A nanobody against a head-to-tail adaptor, one side chain at a time

We start with a nanobody that sits across helices and neighbouring loops of its target, a head-to-tail adaptor from Pseudomonadota. Every structure and binding effect here comes from computation, with nothing measured.

The target: MATLASLVERFLEQERGAANILPASSVTAQAVAAAGYYAGFADLEVPPATGEAISETTDISVSEWAEIRPLFLLYVERETALQLEATRSMGAEVFGRTSSEVGMEITQLEADYARRVFCFPVFTV

The starting nanobody: QLQLVESGGGLVQAGGSMRLSCAASRNNIKSTLGWHRQAPGKQRELVAKIYLSITAYADSVKGRFTISRDNTKNTVYLQMNSLKVEDTAVYYCAAEKPLTGPQYWGQGTQVTVSS

Predicted complex (target, then binder):
């Protein structure tokens, strides 16, 4: 188990990349949002106290992070693209995928959560 | 950590019925719970799953097996009717995650269908 805050700290130390332009608080907000989306489809192993929202102090297991991290990364990428796009009028070069391109992939991944919980696997024995 | 315990297995005659139970150590209403089975010499296969009130079944058991959930008891059931010798297997309860599949497994319960 690790808090979302500690998982974000690990990400910032090891994988920052294009997220260098985001404050840590913005990256943390993306992790909370991604965990919130996942929690719509699965019960958290350690839920927040009754009446409390998912927050940076919410405990996340290794197996839960494996579910959340792909969405978190896309949310960070989209936010990064939005910030870069917002600074374009100041002459900054914009590299990587546009916020719209990342948004399409987010839509697909979010739909995958629903698809996988509601559908029987395609595999044959 | 979530723990799952199966019960209800045993020996049954072909054409008979049996109900398996899977008790969860905590509330997991929004978890996908699945029954899997593994016959001797075969790979483990998903038989039935339930998410909220939505159910899905393998073609081989559709119409004969029913999965249901009692949220007041944190328990999922598999009602097996019209049992066939081919249904003989160890039956496992699993809690599944959307993207990565089964993560938490029970110990298994043996179901043996004799002719």
């Amino acid at each position: 188990m690790a808090t979302l805050a500690s998982l974000v700290e690990r990400f910032l130390e090891q994988e920052r990349g294009a997220a260098n332009i985001l404050p840590a608080s913005s990256v943390t907000a993306q992790a909370v949002a991604a965990a919130g989306y996942y929690a719509g489809f699965a019960d958290l192993e350690v839920p927040p106290a009754t009446g409390e929202a998912i927050s940076e102090t919410t405990d996340i297991s290794v197996s839960e992070w494996a579910e959340i991290r792909p969405l978190f990364l896309l949310y960070v990428e989209r936010e990064t693209a939005l910030q870069l796009e917002a600074t374009r009028s100041m002459g900054a070069e914009v590299f990587g995928r546009t916020s719209s391109e990342v948004g399409m992939e987010i839509t697909q991944l979010e739909a995958d959560y629903a698809r996988r919980v509601f559908c029987f696997p395609v595999f044959t024995v | 950590q979530l723990q799952l315990v199966e019960s209800g297995g045993g020996l049954v005659q072909a054409g008979g019925s049996m109900r398996l139970s899977c008790a969860a150590s905590r509330n997991n209403i929004k978890s996908t719970l699945g029954w899997h089975r593994q016959a001797p010499g075969k790979q483990r296969e998903l038989v039935a799953k339930i998410y909220l009130s939505i159910t899905a079944y393998a073609d081989s058991v559709k119409g004969r097996f029913t999965i249901s959930r009692d949220n007041t008891k944190n328990t999922v059931y598999l009602q097996m009717n019209s049992l066939k010798v081919e249904d003989t297997a160890v039956y496992y309860c699993a809690a599944e995650k959307p993207l990565t599949g089964p993560q938490y497994w029970g110990q298994g319960t043996q179901v043996t269908v004799s002719s």

Numbering runs sequentially along each chain and follows no antibody scheme. The binder's CDR1 loop lies by target Asp43 and Glu45. CDR2 meets target Phe41, Val117, Phe118 and Phe120, while CDR3 rests against the helices carrying target Tyr38, Glu67 and Tyr113. Each trial edits the best binder so far, which we call the working design.

We begin with Tyr51Phe in CDR2. The tyrosine lies against target Phe41, Val117 and Phe118, and hydrogen-bonds to the Phe41 backbone. Against the working design, the edit is predicted to leave a better binder, so we keep it. Phenylalanine touches the same residues without that bond. Perhaps the hydroxyl costs more to pull out of water than its bond repays.

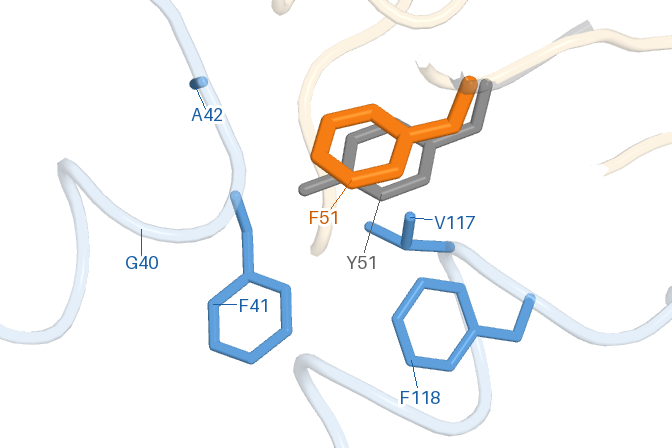
Tyr51Phe, with the old side chain gray, the new one orange, and target residues including Phe41, Val117 and Phe118 blue. Throughout, dashed lines are the polar contacts of just the one model drawn; a bond that most other predictions lack is treated as absent in the text.

Next, Ala56Ile enlarges a CDR2 residue that rests on target Phe120. The computed outcome is a loss of binding, and alanine stays. Isoleucine reaches target Phe118 as well as Phe120, but its branched bulk may fit awkwardly. More contact need not mean better contact.

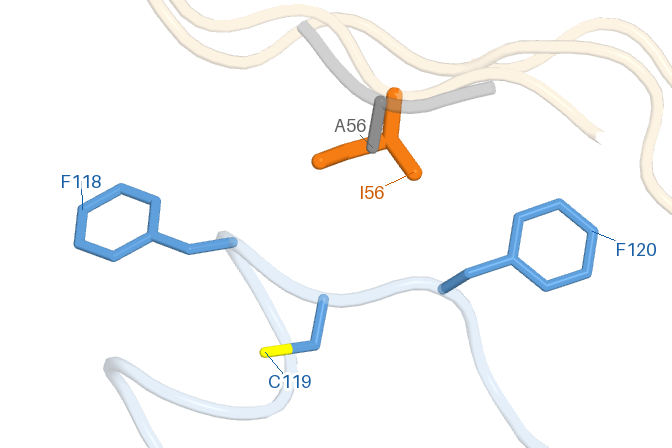
Ala56Ile beside target Phe118, Cys119 and Phe120.

In CDR3, Pro98Tyr replaces a proline nestled among target Tyr38, Phe41, Tyr113 and Val117. Where this edit is made, predicted affinity drops sharply. The variant cannot be placed reliably, so we can only suppose that tyrosine is too large or that the loop needs proline's rigidity.

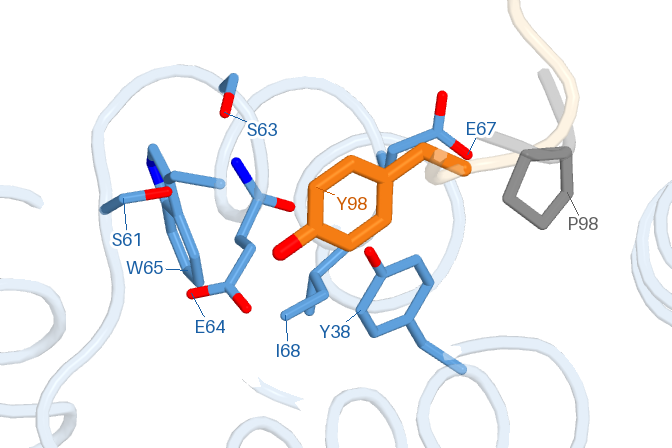
Pro98Tyr laid onto the earlier design's pose, near target Tyr38, Ser63, Glu64 and Glu67.

Pro98Asp puts a small acid in place of that same proline, among the same largely aromatic neighbours. What it does to modelled binding is weaken it greatly, and again the pose is uncertain. Burying a charge is probably costly, and both replacements give up a compact ring that restrains the backbone. Proline stays.

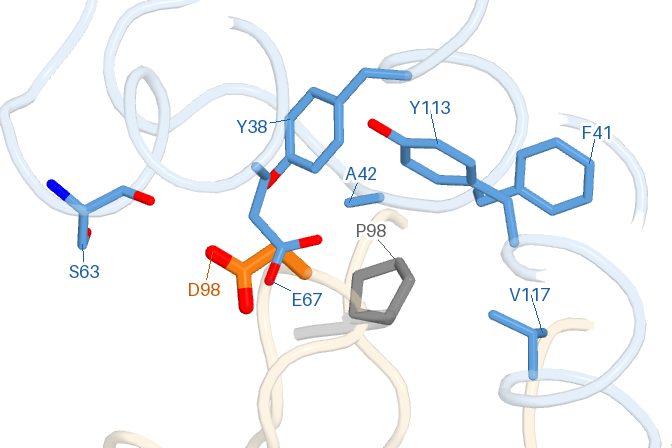
Pro98Asp superimposed on the earlier design's pose, with target Tyr38, Phe41, Tyr113 and Val117.

Ser31Thr adds a methyl group in CDR1, where serine only grazes target Asp43. The prediction is a better binder, and we carry the edit forward. Threonine also just brushes Asp43, but binder Lys30 gains a backbone-to-backbone hydrogen bond with that residue, suggesting that threonine helps shape the loop.

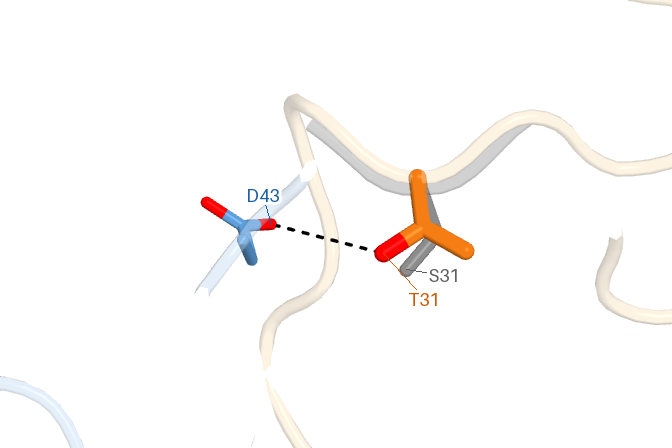
Ser31Thr next to target Asp43.

Tyr57Phe removes a hydroxyl from a CDR2 residue in glancing contact with target Phe120. The computed outcome is no real change in binding, so tyrosine remains. The contact stays marginal, and the hydroxyl seems to matter little.

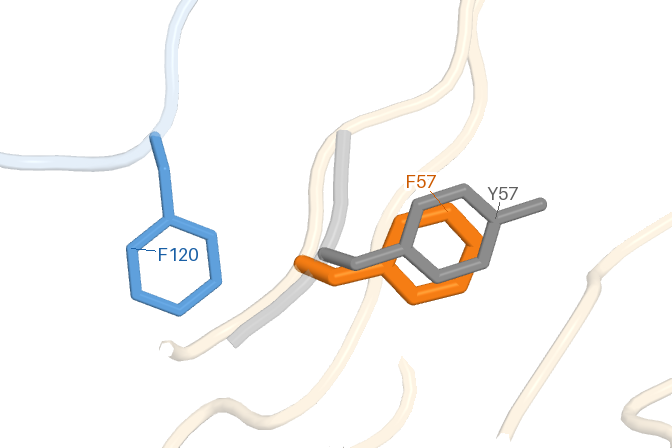
Tyr57Phe near target Phe120.

Thr31Arg brings a long, positive side chain to where threonine skims target Asp43. With this edit, predicted affinity falls steeply, and we keep threonine. No dependable pose emerges. Despite the nearby acid, this part of the loop may have room only for something small.

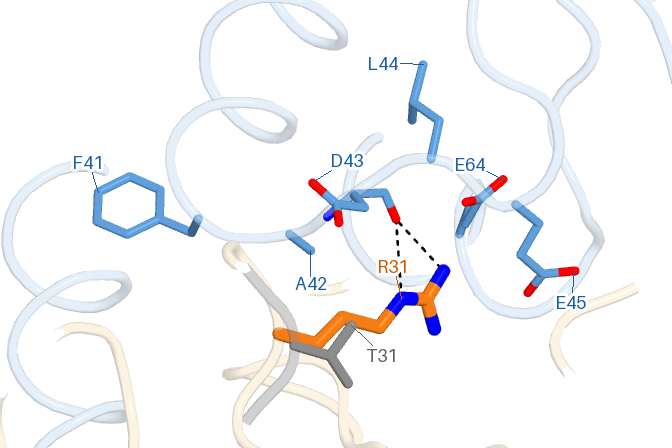
Thr31Arg with target Phe41, Asp43, Glu45 and Glu64.

Also in CDR1, Asn27Asp makes an acid of an amide that scarcely reaches target Asp43. This is expected to leave binding about as it is, and we do not adopt it. Aspartate makes no lasting target contact, which may be why its charge is tolerated.

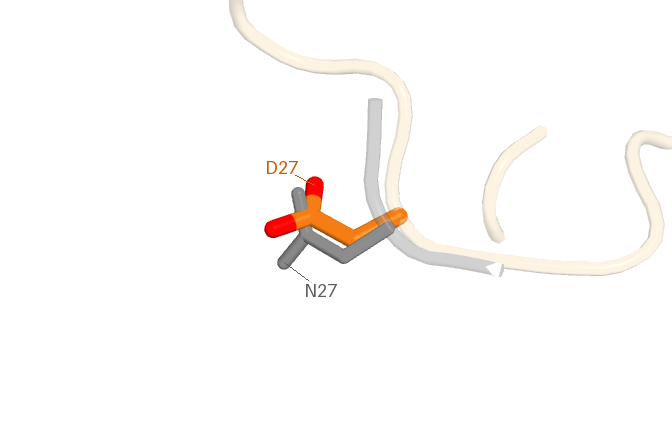
Asn27Asp, with no target residue close enough to draw.

Leu99Arg alters a CDR3 residue that leans on target Glu67 and Tyr113, its backbone hydrogen-bonded to target Glu67 and Arg116. Against the working design, it is predicted to leave a far poorer binder, so leucine stays. Arginine keeps the backbone bonds, touches target Leu109 and Tyr113, and forms a salt bridge with target Asp112. But it also presses against Arg116, and that repulsion plausibly outweighs the bridge.

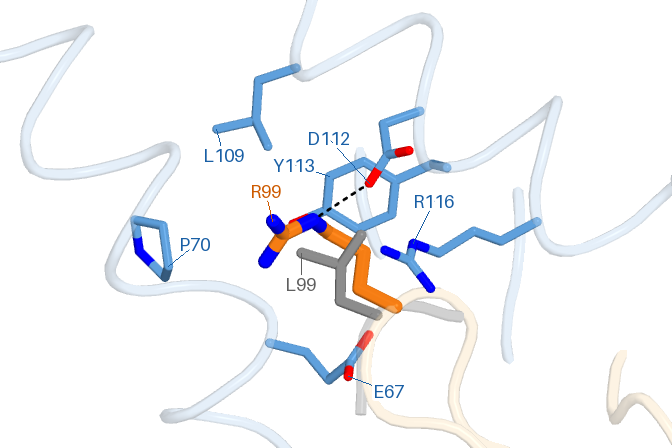
Leu99Arg among target Glu67, Leu109, Asp112, Tyr113 and Arg116.

Phe51Tyr returns the hydroxyl to the ring lying on target Phe41, Val117 and Phe118, now with binder Thr31 present. The modelled outcome is a loss of binding, and phenylalanine remains. The bond to the Phe41 backbone comes back, while binder Pro98 loses touch with Phe41. This agrees with our earlier comparison: the hydroxyl apparently does not pay its way.

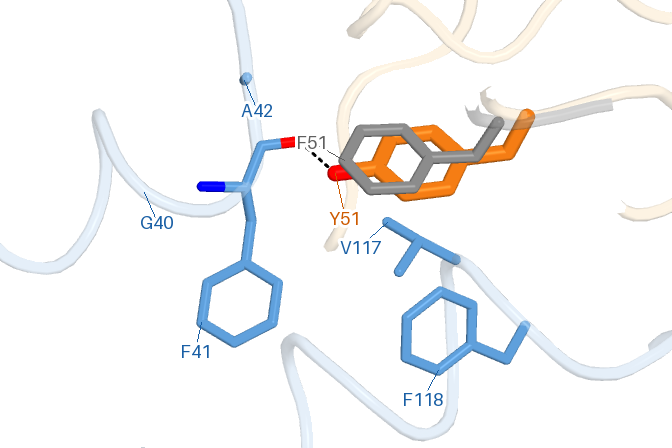
Phe51Tyr against target Phe41, Val117 and Phe118.

Lys49Glu reverses a charge in CDR2, where lysine hydrogen-bonds to the backbone of target Arg116, Val117 and Cys119. Here predicted affinity drops a long way, so we retain lysine. Glutamate loses those bonds and simply rests on target Phe120. Binder Leu46 also parts from target Pro121, and binder Phe51 from target Phe118. The likely reason is that backbone carbonyls need a hydrogen-bond donor, which glutamate's side chain cannot supply.

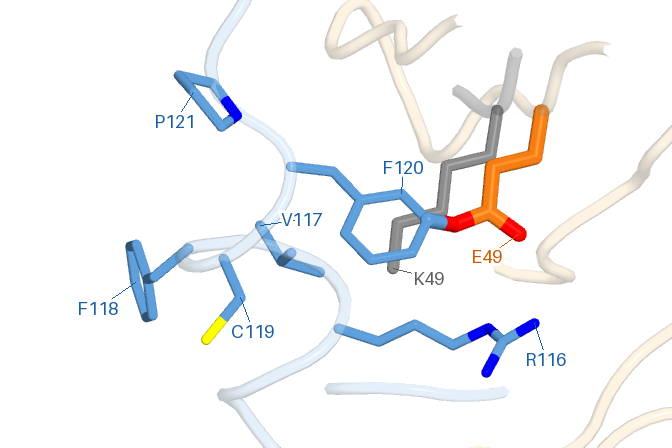
Lys49Glu along the target stretch from Arg116 to Pro121.

Phe51Val trades the ring touching target Phe41, Val117 and Phe118 for a short, branched side chain. Its computed effect is to weaken binding severely, and we set it aside. There is no trustworthy pose to inspect, but valine, though hydrophobic, is probably too small to span this patch.

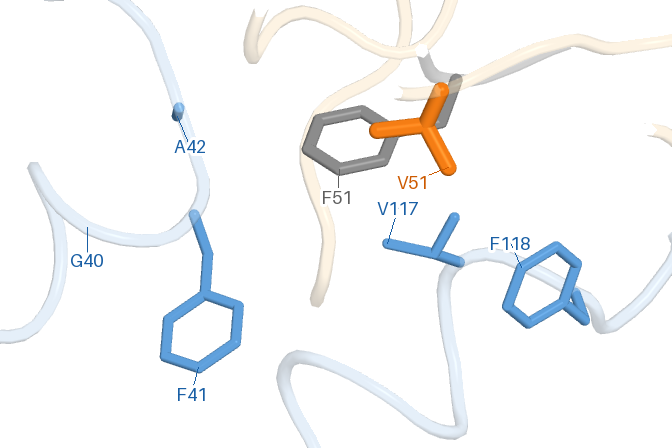
Phe51Val with target Phe41, Val117 and Phe118.

Lys97Arg changes a CDR3 residue that forms a salt bridge with target Glu45 and runs along target Ser63, Glu64 and Glu67. It is predicted to leave an essentially unchanged binder, so lysine stays. Arginine keeps those contacts and adds hydrogen bonds to target Tyr38 and Ser63, while backbone bonds from CDR1 to target Asp43 rearrange. A long, positive side chain may be what counts.

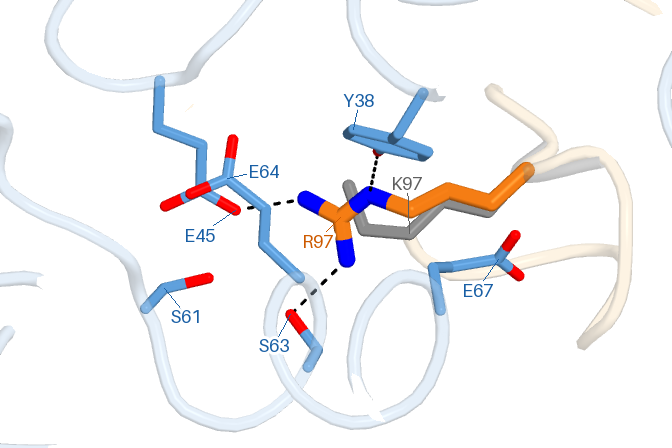
Lys97Arg among target Tyr38, Glu45, Ser63, Glu64 and Glu67.

Leu99Phe places a ring where leucine meets target Glu67 and Tyr113. The predicted outcome is a loss of binding, and we keep leucine. The ring adds contact with target Asp112 and Arg116, but the backbone bond to Arg116 goes, and binder Pro98 leaves target Phe41. Like arginine, phenylalanine may be more than this spot comfortably holds.

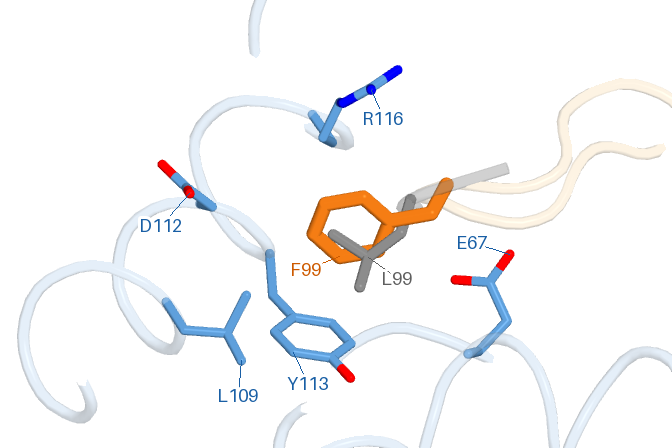
Leu99Phe beside target Glu67, Asp112, Tyr113 and Arg116.

Next door, Thr100Ile replaces a threonine that hydrogen-bonds to target Glu67 through both backbone and side chain. Where this edit is made, modelled affinity slips, so threonine remains. Isoleucine keeps the backbone bond and touches target Ser63, Ala66 and Glu67, but this apparently cannot make up for depriving the acid of a hydroxyl partner.

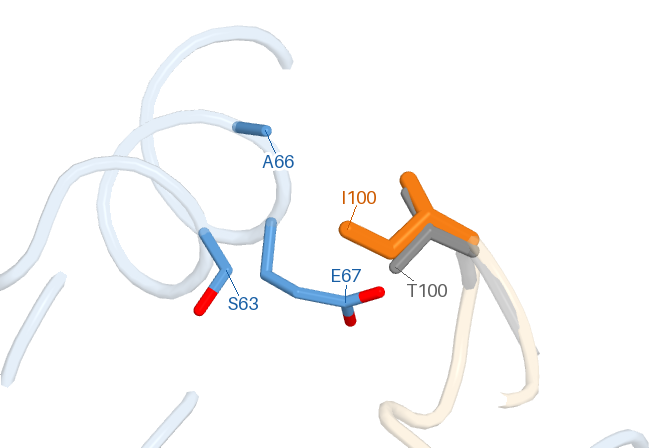
Thr100Ile by target Ser63, Ala66 and Glu67.

Thr55Pro edits a CDR2 position with no consistent target contact. What it does to predicted binding is strengthen it, and it joins the working design. Proline only brushes target Phe118, while binder Thr31 gains a backbone hydrogen bond to target Asp43. The local contacts do not explain the gain, though proline may stiffen the loop in a useful shape.

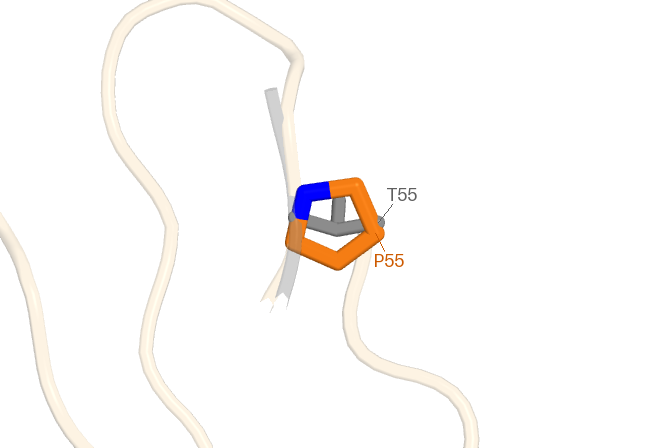
Thr55Pro, with no target residue near enough to be shown.

Phe51Trp enlarges the ring that sits on target Phe41, Val117 and Phe118. Against the working design, it is predicted to bind about equally well, so phenylalanine stays. Tryptophan covers the same residues and bonds to the Phe41 backbone, and binder Lys49 gains a bond to the target Val117 backbone. However, binder Pro98 loses contact with Phe41, and binder Lys30 loses its backbone-to-backbone bond with target Asp43. These changes may cancel.

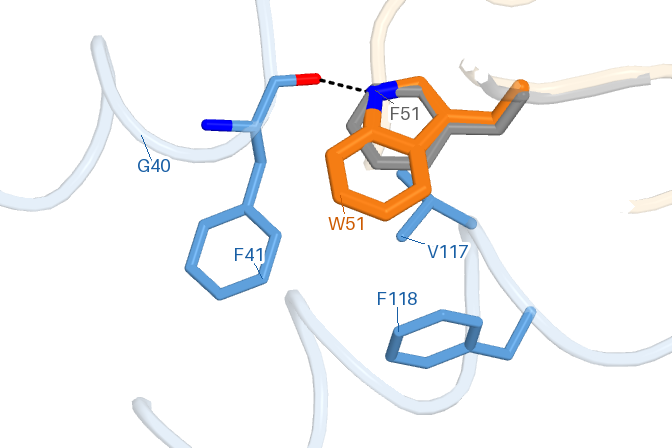
Phe51Trp against target Gly40, Phe41, Val117 and Phe118.

The best-ranked design of the series is therefore Ser31Thr + Tyr51Phe + Thr55Pro. It is predicted to bind far better than the start, with a confidently modelled interface.

Its sequence: QLQLVESGGGLVQAGGSMRLSCAASRNNIKTTLGWHRQAPGKQRELVAKIFLSIPAYADSVKGRFTISRDNTKNTVYLQMNSLKVEDTAVYYCAAEKPLTGPQYWGQGTQVTVSS

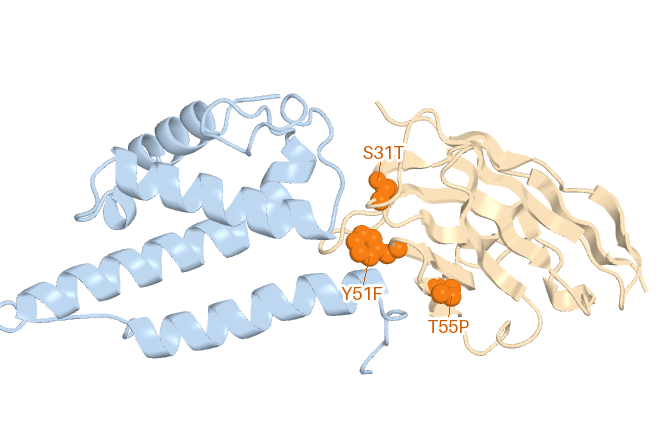
The whole final complex, with the target pale blue, the binder pale orange, and the side chains of Ser31Thr + Tyr51Phe + Thr55Pro as orange spheres.

So what does this target want? The predictions favor a large aromatic at binder position 51, phenylalanine or tryptophan ahead of tyrosine, to cover target Phe41, Val117 and Phe118. Nearby, they favor binder Lys49 donating hydrogen bonds to the target backbone, and a small Ala56 against target Phe120. Binder Thr31 and Pro55 are preferred too, possibly for the way they shape their loops.

In CDR3, the predictions favor lysine or arginine at 97 to pair with target Glu45, proline at 98 among the target's aromatic rings, and leucine at 99 with threonine at 100 to hold target Glu67. They argue against extra bulk at binder positions 56 and 99, arginine at 31 or 99, an acid at 49, valine at 51, and giving up the proline at 98 or the hydroxyl at 100. In these models, an added contact is no guarantee of tighter binding, so always ask what it displaces.